The target was the bacterial cold shock-like protein CspA: MATGTVKWFNETKGFGFITPDGGGADLFAHFSEIQGSGFKTLKDGQKVSFEVKQGPKGLQASGIKPE

The starting design was a 90-residue minibinder: SEEEEEEEDEKMLREIAKMPPENRGRVLGGLIYVLEGVPGLSPEYLKELMEAAKKNASSFKEALKRIAKHMPEKDRELFELFMRIVEKLQ

Predicted starting complex, target first:
């Protein structure tokens, strides 16, 4: 379980990046990894928790939910 | 609306242009993740994109350009946007 802040998220295309609190490079975030019901989106500057998983070329956020 | 979508895409491109170089690989990986969800994009094309991403952003952009020519019109706009994203990484 990691935490971070949404750097930016394109709601129409459904992806963006999260800046992890613990440092390191930003993590890719896709709308399909957002937990919850309803329209799955994130807001710039939103505080989130997530798991880190290996993506096609590097780490990305998984199981994303509001803090 | 198309205007709101275009404004959101332009904002995204500006944000990507500000991202530090160490994020470059993760941006390309994220684009591949999105493309894995496109119906009709063959596994061979996805493998080609992954191999190109391992090389560099320029190779990935050229692969996008070539593959886009084989995609239905509805998907071509996404490929064009992704080429613009990759241009911001160069």
């Amino acid at each position: 379980m990691a935490t971070g802040t949404v750097k930016w998220f394109n709601e129409t295309k459904g992806f963006g990046f999260i800046t992890p609190d613990g440092g390191g490079a930003d993590l890719f975030a896709h709308f399909s990894e957002i937990q919850g019901s309803g329209f799955k989106t994130l807001k710039d500057g939103q505080k989130v928790s997530f798991e880190v998983k290996q993506g096609p070329k590097g780490l990305q956020a998984s199981g994303i939910k509001p803090e | 609306s198309e205007e709101e979508e275009e404004e959101e895409d332009e904002k995204m491109l500006r944000e990507i242009a500000k991202m530090p170089p160490e994020n470059r690989g993760r941006v390309l990986g994220g684009l591949i993740y999105v493309l894995e969800g496109v119906p009709g994009l063959s596994p061979e094309y996805l493998k080609e994109l992954m191999e190109a991403a391992k090389k560099n952003a320029s190779s990935f952009k050229e692969a996008l350009k070539r593959i886009a020519k084989h995609m239905p019109e509805k998907d071509r706009e996404l490929f064009e946007l992704f080429m613009r994203i990759v241009e911001k990484l160069q």

The site lay across the target's β-strands, which exposed the aromatic residues Trp8, Phe15, Phe17, Phe28 and His30. Around them ran loops bearing charged residues such as Lys13, Asp26, Asp44 and Lys57. The binder met this surface mainly with its first two helices, with further contacts from the third and fifth.

All structures and binding effects here were computed, and only experiments could confirm them. Every substitution was made in the binder, and each candidate was built on the best design so far.

## Candidate 1: positions 12, 26 and 85

The substitutions were p.Met12Leu + p.Arg26Gln + p.Ile85Leu. Met12, in helix 1, lay against target Trp8, Asn10 and Phe15. Arg26, in helix 2, hydrogen-bonded to the backbone of target Ala25 and Asp26 and touched Leu59, while Ile85, in helix 5, grazed target Phe15.

The result was predicted to be a much looser binder than the starting design. Both leucines kept their predecessors' partners, but Gln26 only skimmed the target, and binder Glu8 lost several contacts. The missing backbone bonds may have mattered, though no substitution was isolated.

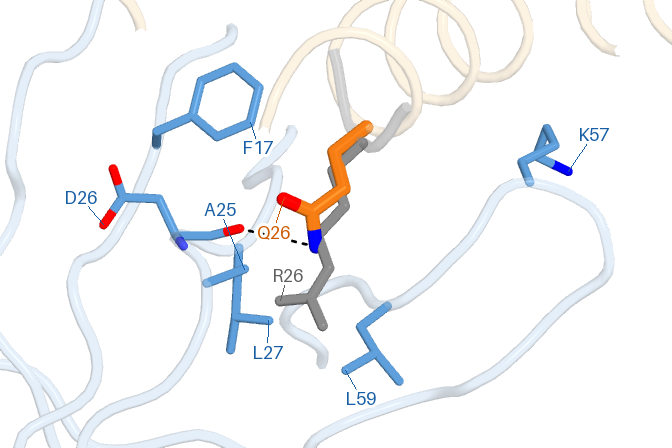
Substitution p.Arg26Gln near target Ala25, Asp26 and Leu59, with the old side chain gray, the new one orange and target residues blue. Throughout, dashed lines are the polar contacts of just the one model drawn; some don't hold up in repeat predictions, and the text doesn't count them.

## Candidate 2: positions 9, 33 and 36

Next came p.Asp9Gln + p.Tyr33Phe + p.Glu36Asp. Asp9 hydrogen-bonded to target Asn10 and formed a salt bridge with Lys13. Tyr33 rested on target Phe28, His30, Pro56 and Gln60 and hydrogen-bonded to Ser32 and Glu33. Glu36 brushed target Pro56.

Predicted affinity was sharply lowered, and the binder could not be placed reliably. Removing both a charge and a hydroxyl plausibly cost polar interactions.

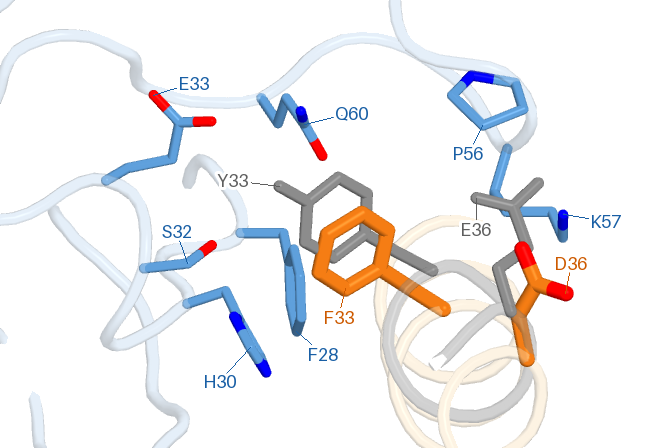
Substitutions p.Tyr33Phe + p.Glu36Asp near target Phe28, His30 and Pro56.

## Candidate 3: positions 8, 9 and 27

This candidate carried p.Glu8Ser + p.Asp9Tyr + p.Val27Tyr. Glu8 hydrogen-bonded to the target loop at Glu11 and Thr12, Asp9 engaged target Asn10 and Lys13, and Val27 sat on target Phe17.

The variant was expected to bind far less strongly, and its position on the target was uncertain. Losing helix 1's polar anchors or crowding Phe17 with a tyrosine could each have contributed.

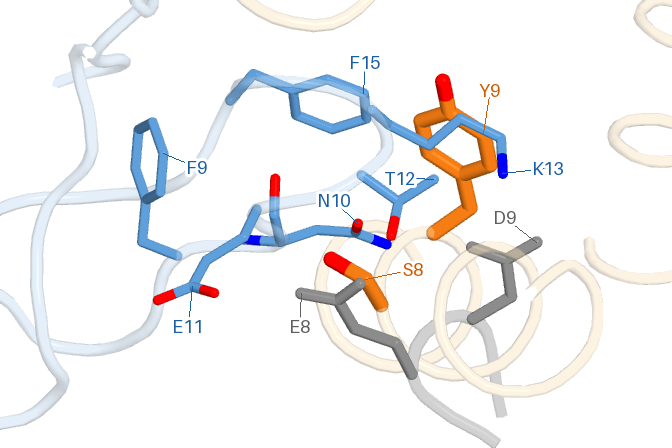
Substitutions p.Glu8Ser + p.Asp9Tyr, overlaid on the earlier design's pose, near target Asn10, Glu11, Thr12 and Lys13.

## Candidate 4: positions 22, 26 and 31

Helix 2 received p.Glu22Asp + p.Arg26Phe + p.Leu31Tyr. Glu22 just reached target Ala25, Arg26 bonded to the neighboring target backbone, and Leu31 leaned on target Phe15.

Modelled binding suffered badly, with no dependable arrangement of the complex. A phenylalanine side chain cannot replace arginine's hydrogen bonds, and the larger Tyr31 may have fitted poorly.

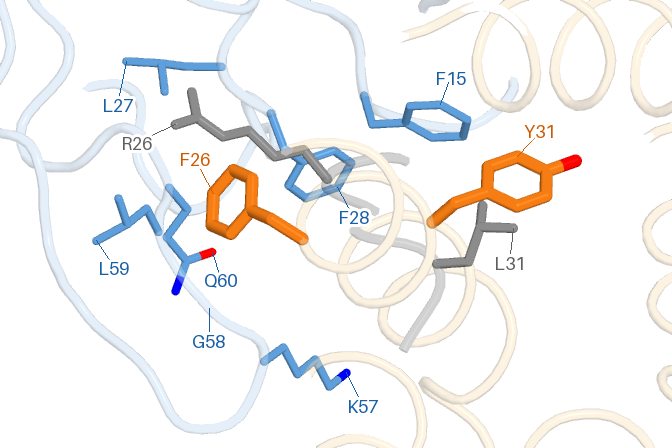
Substitutions p.Arg26Phe + p.Leu31Tyr near target Phe15, Phe28 and Leu59.

## Candidate 5: position 23

The change was p.Asn23Ser. Asn23, early in helix 2, lay against target Asp26 and hydrogen-bonded to both its backbone and its side chain.

The predicted hold on the target became tighter, and the substitution was carried forward. Ser23 preserved these interactions. Binder Glu22 and Ile32 gained contact with target Ala25 and Lys57, respectively, while binder Tyr33 left target Pro56 and binder Ala53 left target Lys57. Serine perhaps supplied the same bonds with less bulk, letting the helix settle differently.

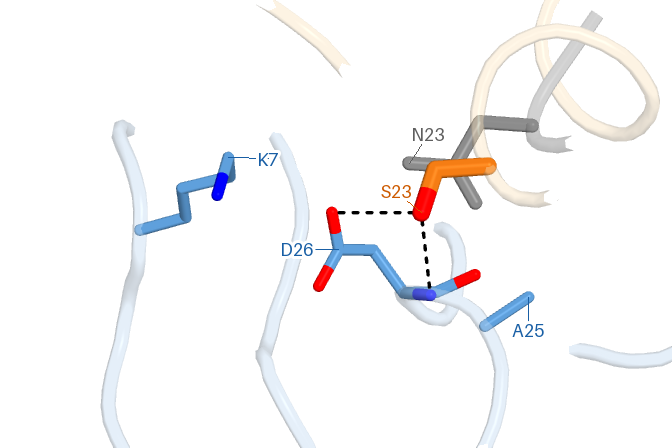
Substitution p.Asn23Ser beside target Lys7, Ala25 and Asp26.

## Candidate 6: position 33

Here p.Tyr33Gln was evaluated. Tyr33 now touched target Phe28, His30 and Gln60, still bonding to Ser32 and Glu33.

The resulting binder was computed to be looser than the best design so far. Gln33 retained target Phe28 and hydrogen-bonded to Gln60, but gave up His30, Ser32 and Glu33. A flexible amide probably covered this aromatic patch less well.

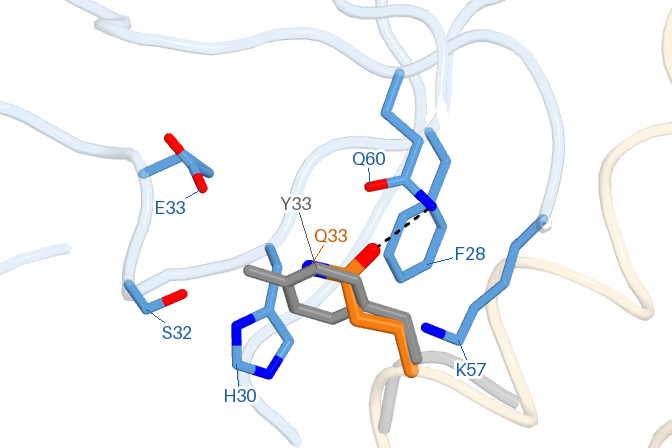
Substitution p.Tyr33Gln near target Phe28, His30 and Gln60.

## Candidate 7: positions 8, 23 and 32

This candidate combined p.Glu8Ser + p.Ser23Asp + p.Ile32Phe. Glu8 held the target's Glu11–Thr12 loop, Ser23 bonded to target Asp26, and Ile32 lay along target Lys57.

Expected affinity fell steeply, and no trustworthy binding geometry emerged. Asp23 would have set a negative charge beside target Asp26, and Ser8 may have been too short to reach its loop.

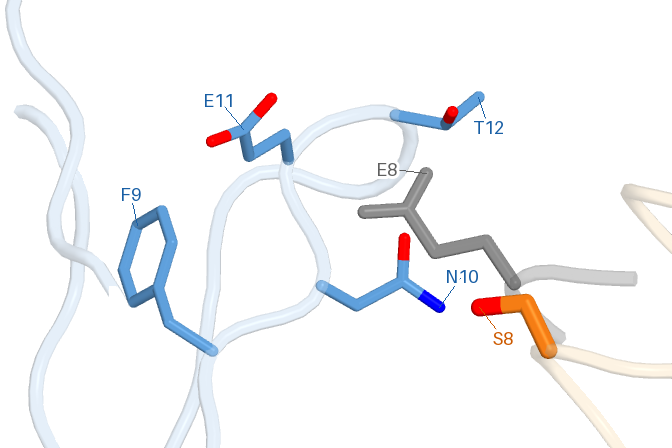
Substitution p.Glu8Ser near target Asn10, Glu11 and Thr12.

## Candidate 8: positions 33 and 50

The pair assessed was p.Tyr33Ile + p.Met50Leu. Tyr33 covered target Phe28 and His30, while Met50, in helix 3, made glancing contact with target Lys57.

The variant was predicted to bind about as strongly as the best design so far, and was not kept. Ile33 contacted target Phe28, His30 and Pro56, and Leu50 settled against target Lys57. Nonpolar packing may have offset the loss of tyrosine's hydrogen bonds.

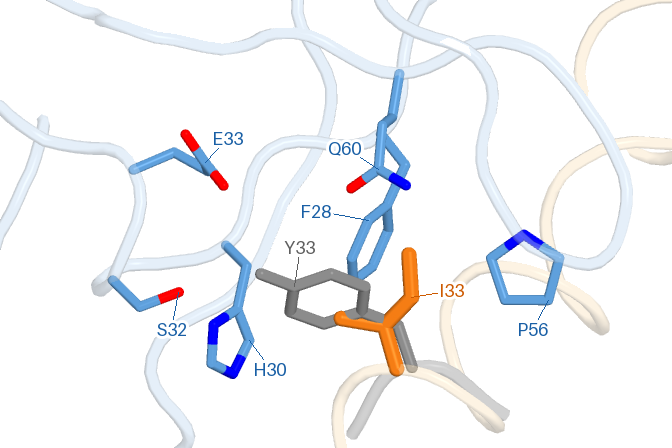
Substitution p.Tyr33Ile near target Phe28, His30 and Pro56.

## Candidate 9: positions 30, 34 and 82

The substitutions were p.Gly30Asp + p.Val34Phe + p.Phe82Ile. Gly30 lay just within reach of target Phe28, and both Val34 and Phe82 pressed on target Phe15.

Computed binding deteriorated greatly, leaving the binder's placement unresolved. Burying a carboxylate against an aromatic surface is usually costly, and resizing the side chains around Phe15 may have added strain.

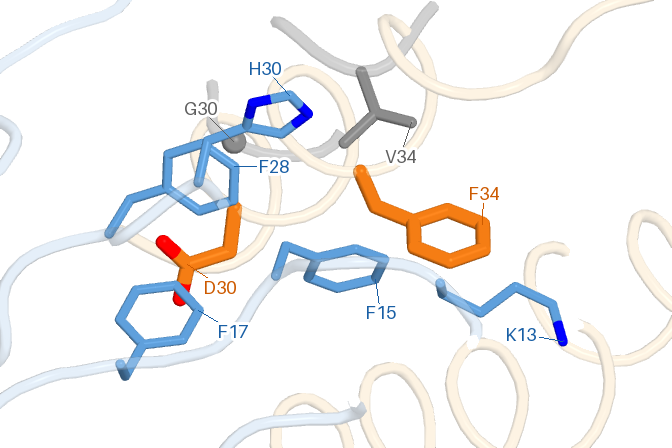
Substitutions p.Gly30Asp + p.Val34Phe, overlaid on the earlier design's pose, near target Phe15, Phe17 and Phe28.

## Candidate 10: positions 15, 33 and 53

The change was p.Glu15Asn + p.Tyr33Ile + p.Ala53Lys. Glu15 rested on target Trp8, Tyr33 occupied the target's Phe28–His30 patch, and Ala53 had no stable partner.

The modelled grip tightened, and all three were carried forward. Asn15 stayed on Trp8, Ile33 touched target Phe28, His30 and Lys57, and both Lys53 and binder Glu36 reached that lysine, the former only faintly. A neutral residue may have suited Trp8 better, but the credit could not be divided.

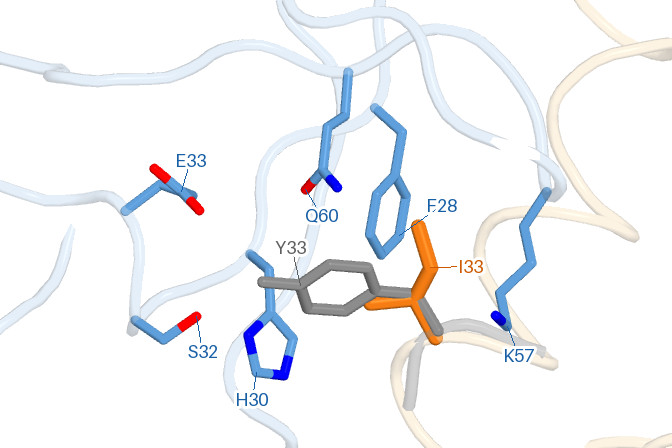
Substitution p.Tyr33Ile near target Phe28, His30 and Lys57.

## Candidate 11: position 22

Here p.Glu22Asp was evaluated alone. Glu22, at the start of helix 2, lay against target Ala25.

The result was predicted to be about as tight a binder as the best design so far, which stayed in place. Asp22 kept the contact and the charge, suggesting that length mattered little here.

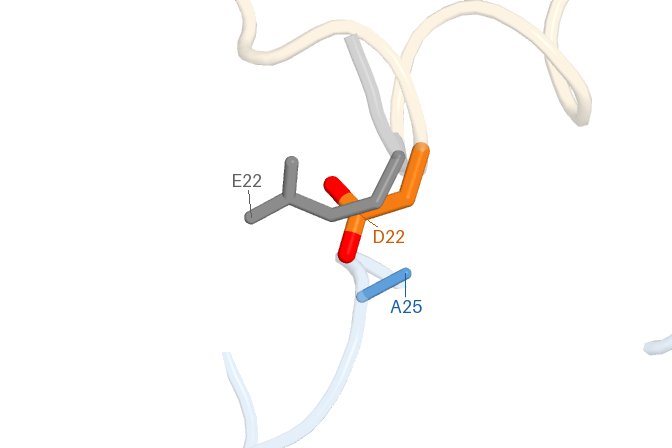
Substitution p.Glu22Asp beside target Ala25.

## Candidate 12: positions 16 and 78

Next came p.Ile16Leu + p.Leu78Asp. Ile16, in helix 1, packed against target Trp8, and Leu78, in helix 5, against target Lys13.

Predicted affinity was greatly reduced. Leu16 remained on Trp8, but Asp78 scarcely met Lys13 and formed no salt bridge. Binder Leu31 and Phe82 both lost target Phe15, suggesting that the pair had disturbed the surrounding hydrophobic packing.

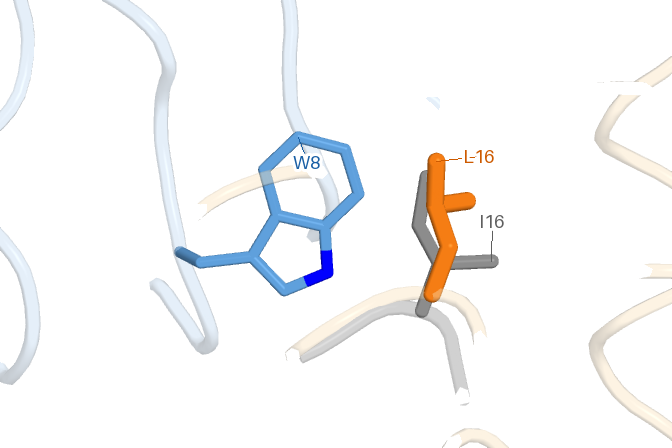
Substitution p.Ile16Leu beside target Trp8.

## Candidate 13: position 32

This candidate carried p.Ile32Asp. Ile32, in helix 2, ran alongside target Lys57.

The variant was computed to bind much less strongly, even though Asp32 formed a salt bridge with Lys57. Binder Arg26 gained target Phe17, but binder Glu5, Leu31 and Glu36 lost their links to target Lys13, Phe15 and Lys57, respectively. The new ion pair probably could not repay the loss of a hydrophobic side chain that supported the helix.

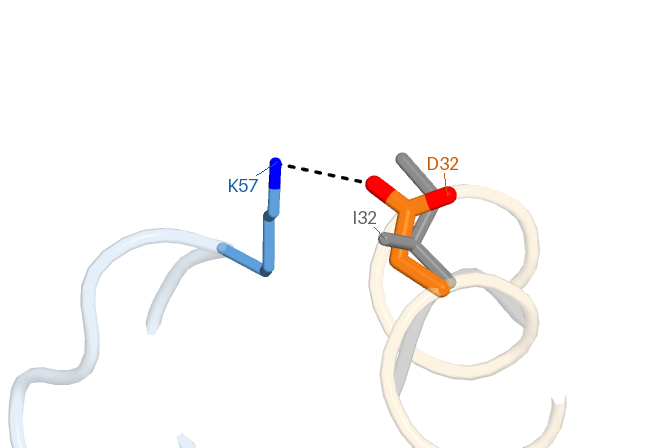
Substitution p.Ile32Asp beside target Lys57.

## Candidate 14: positions 16 and 19

The pair was p.Ile16Met + p.Met19Ile. Ile16 touched target Trp8, and Met19, in the loop after helix 1, spanned target Trp8 and Phe17.

Expected binding suffered heavily. Both new residues kept those partners, but binder Glu22 left target Ala25 and binder Ser23 lost its bond to the side chain of target Asp26. Altered side-chain shapes may have shifted the start of helix 2.

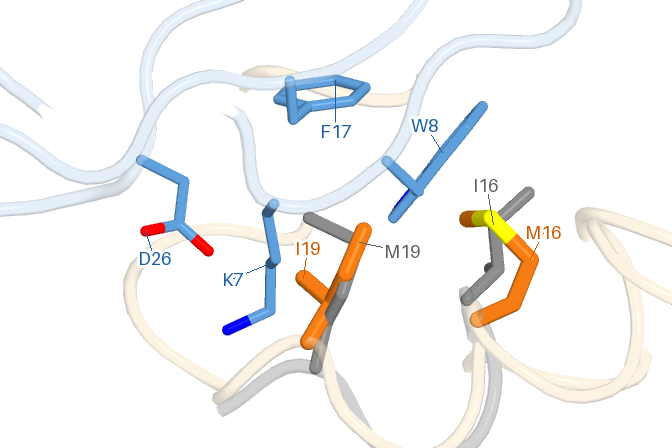
Substitutions p.Ile16Met + p.Met19Ile near target Trp8, Phe17 and Asp26.

## Candidate 15: position 11

The change was p.Lys11Gln. Lys11, in helix 1, formed a salt bridge with target Asp44.

The predicted hold was neither appreciably tighter nor looser, and lysine was retained. Gln11 made no lasting target contact, so the bridge apparently contributed little, as is common for ion pairs exposed to water.

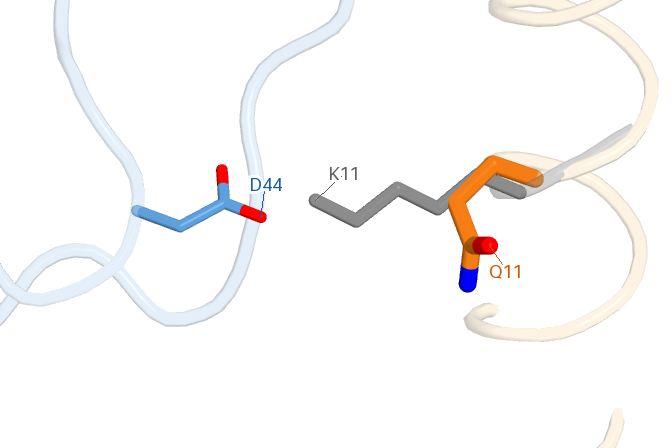
Substitution p.Lys11Gln near target Asp44.

## Candidate 16: positions 26 and 33

Here p.Arg26Asn + p.Ile33Thr was evaluated. Arg26 bonded to the backbone of target Ala25 and Asp26, and Ile33 touched target Phe28, His30 and Lys57.

The resulting binder was predicted to be tighter, and both substitutions were kept. Asn26 hydrogen-bonded to the backbone of target Asp26 and Leu59. Thr33 stayed on target Phe28 and His30 while adding hydrogen bonds to Lys57 and Gln60. Binder Lys53 also bonded to the backbone of target Pro56, although binder Glu22 and Glu36 lost some packing. Short polar side chains seemed to fit these spots, but neither was tested alone.

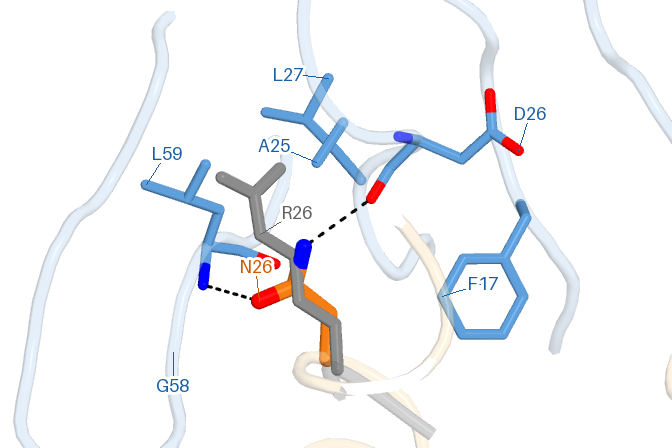
Substitution p.Arg26Asn near target Ala25, Asp26 and Leu59.

## Candidate 17: position 12

This candidate carried p.Met12Phe. Met12 nestled among target Trp8, Asn10 and Phe15.

Modelled affinity dropped markedly. Phe12 touched the same residues, but binder Glu5 lost target Thr12 and Lys13, and binder Glu8 lost target Asn10. The rigid ring probably displaced helix 1 where flexible methionine had conformed to the surface.

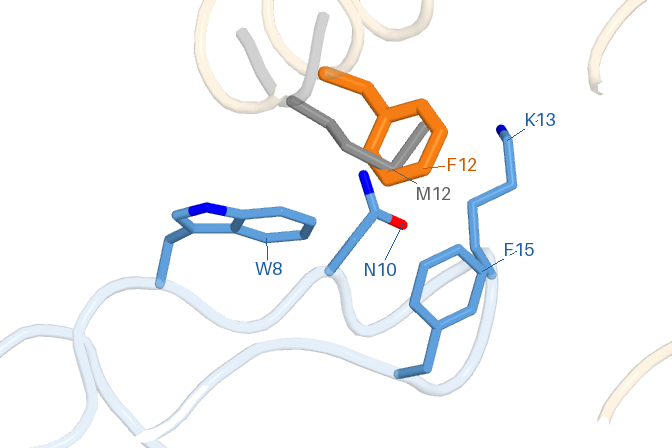
Substitution p.Met12Phe among target Trp8, Asn10 and Phe15.

## Candidate 18: positions 31 and 81

The pair assessed was p.Leu31Ile + p.Leu81Lys. Leu31 rested on target Phe15, and Leu81, in helix 5, on target Lys13.

The variant was expected to bind far less strongly. Ile31 no longer held Phe15, and Lys81 brought a positive charge close to Lys13. Binder Thr33, Val34 and Leu78 also lost target His30, Phe28 and Lys13, respectively. Poorer packing, repulsion or both could have been responsible.

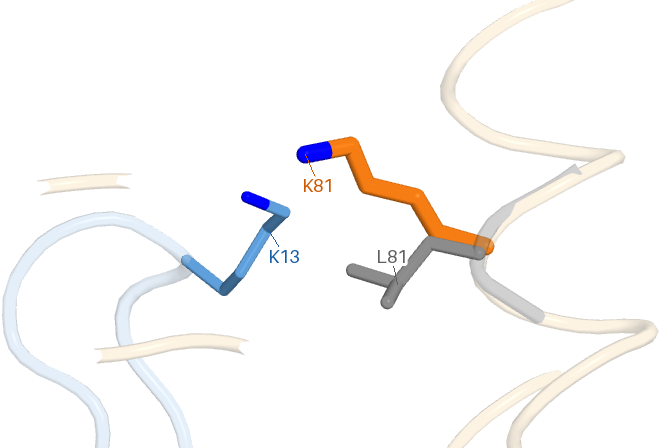
Substitution p.Leu81Lys beside target Lys13.

## What the predictions favored

Candidate 16 was the best design overall, with a confidently modelled interface and far stronger predicted binding than the start. It carried p.Glu15Asn + p.Asn23Ser + p.Arg26Asn + p.Tyr33Thr + p.Ala53Lys: SEEEEEEEDEKMLRNIAKMPPESRGNVLGGLITVLEGVPGLSPEYLKELMEAKKKNASSFKEALKRIAKHMPEKDRELFELFMRIVEKLQ

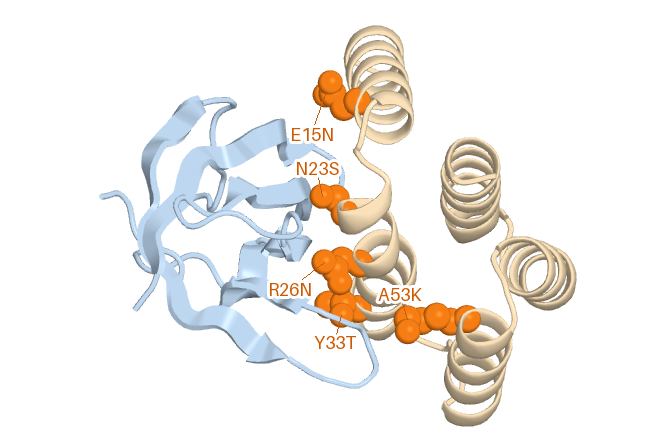
The final complex, with the target pale blue, the binder pale orange and side chains that differ from the start as orange spheres.

At the center, the predictions favored closely fitted hydrophobic side chains: binder Met12, Ile16, Met19, Val27, Leu31, Val34 and Phe82 over target Trp8, Phe15 and Phe17. Even conservative replacements there accompanied large predicted losses, though mostly in combinations. Binder Ile32, Leu78 and Leu81 supplied nonpolar surfaces for target Lys57 and Lys13.

At the edges, they favored compact hydrogen-bonding residues: binder Ser23 at target Asp26, binder Asn26 at the backbone of target Asp26 and Leu59, and binder Thr33 reaching target Lys57 and Gln60 while still covering Phe28 and His30. Binder Glu5, Glu8 and Asp9 engaged the target's Asn10–Lys13 stretch, whereas positions 11 and 22 tolerated modest changes.

The predictions argued against extra aromatic bulk in the center, like charges beside target Lys13 or Asp26, and trading a well-packed hydrophobic residue for a salt bridge.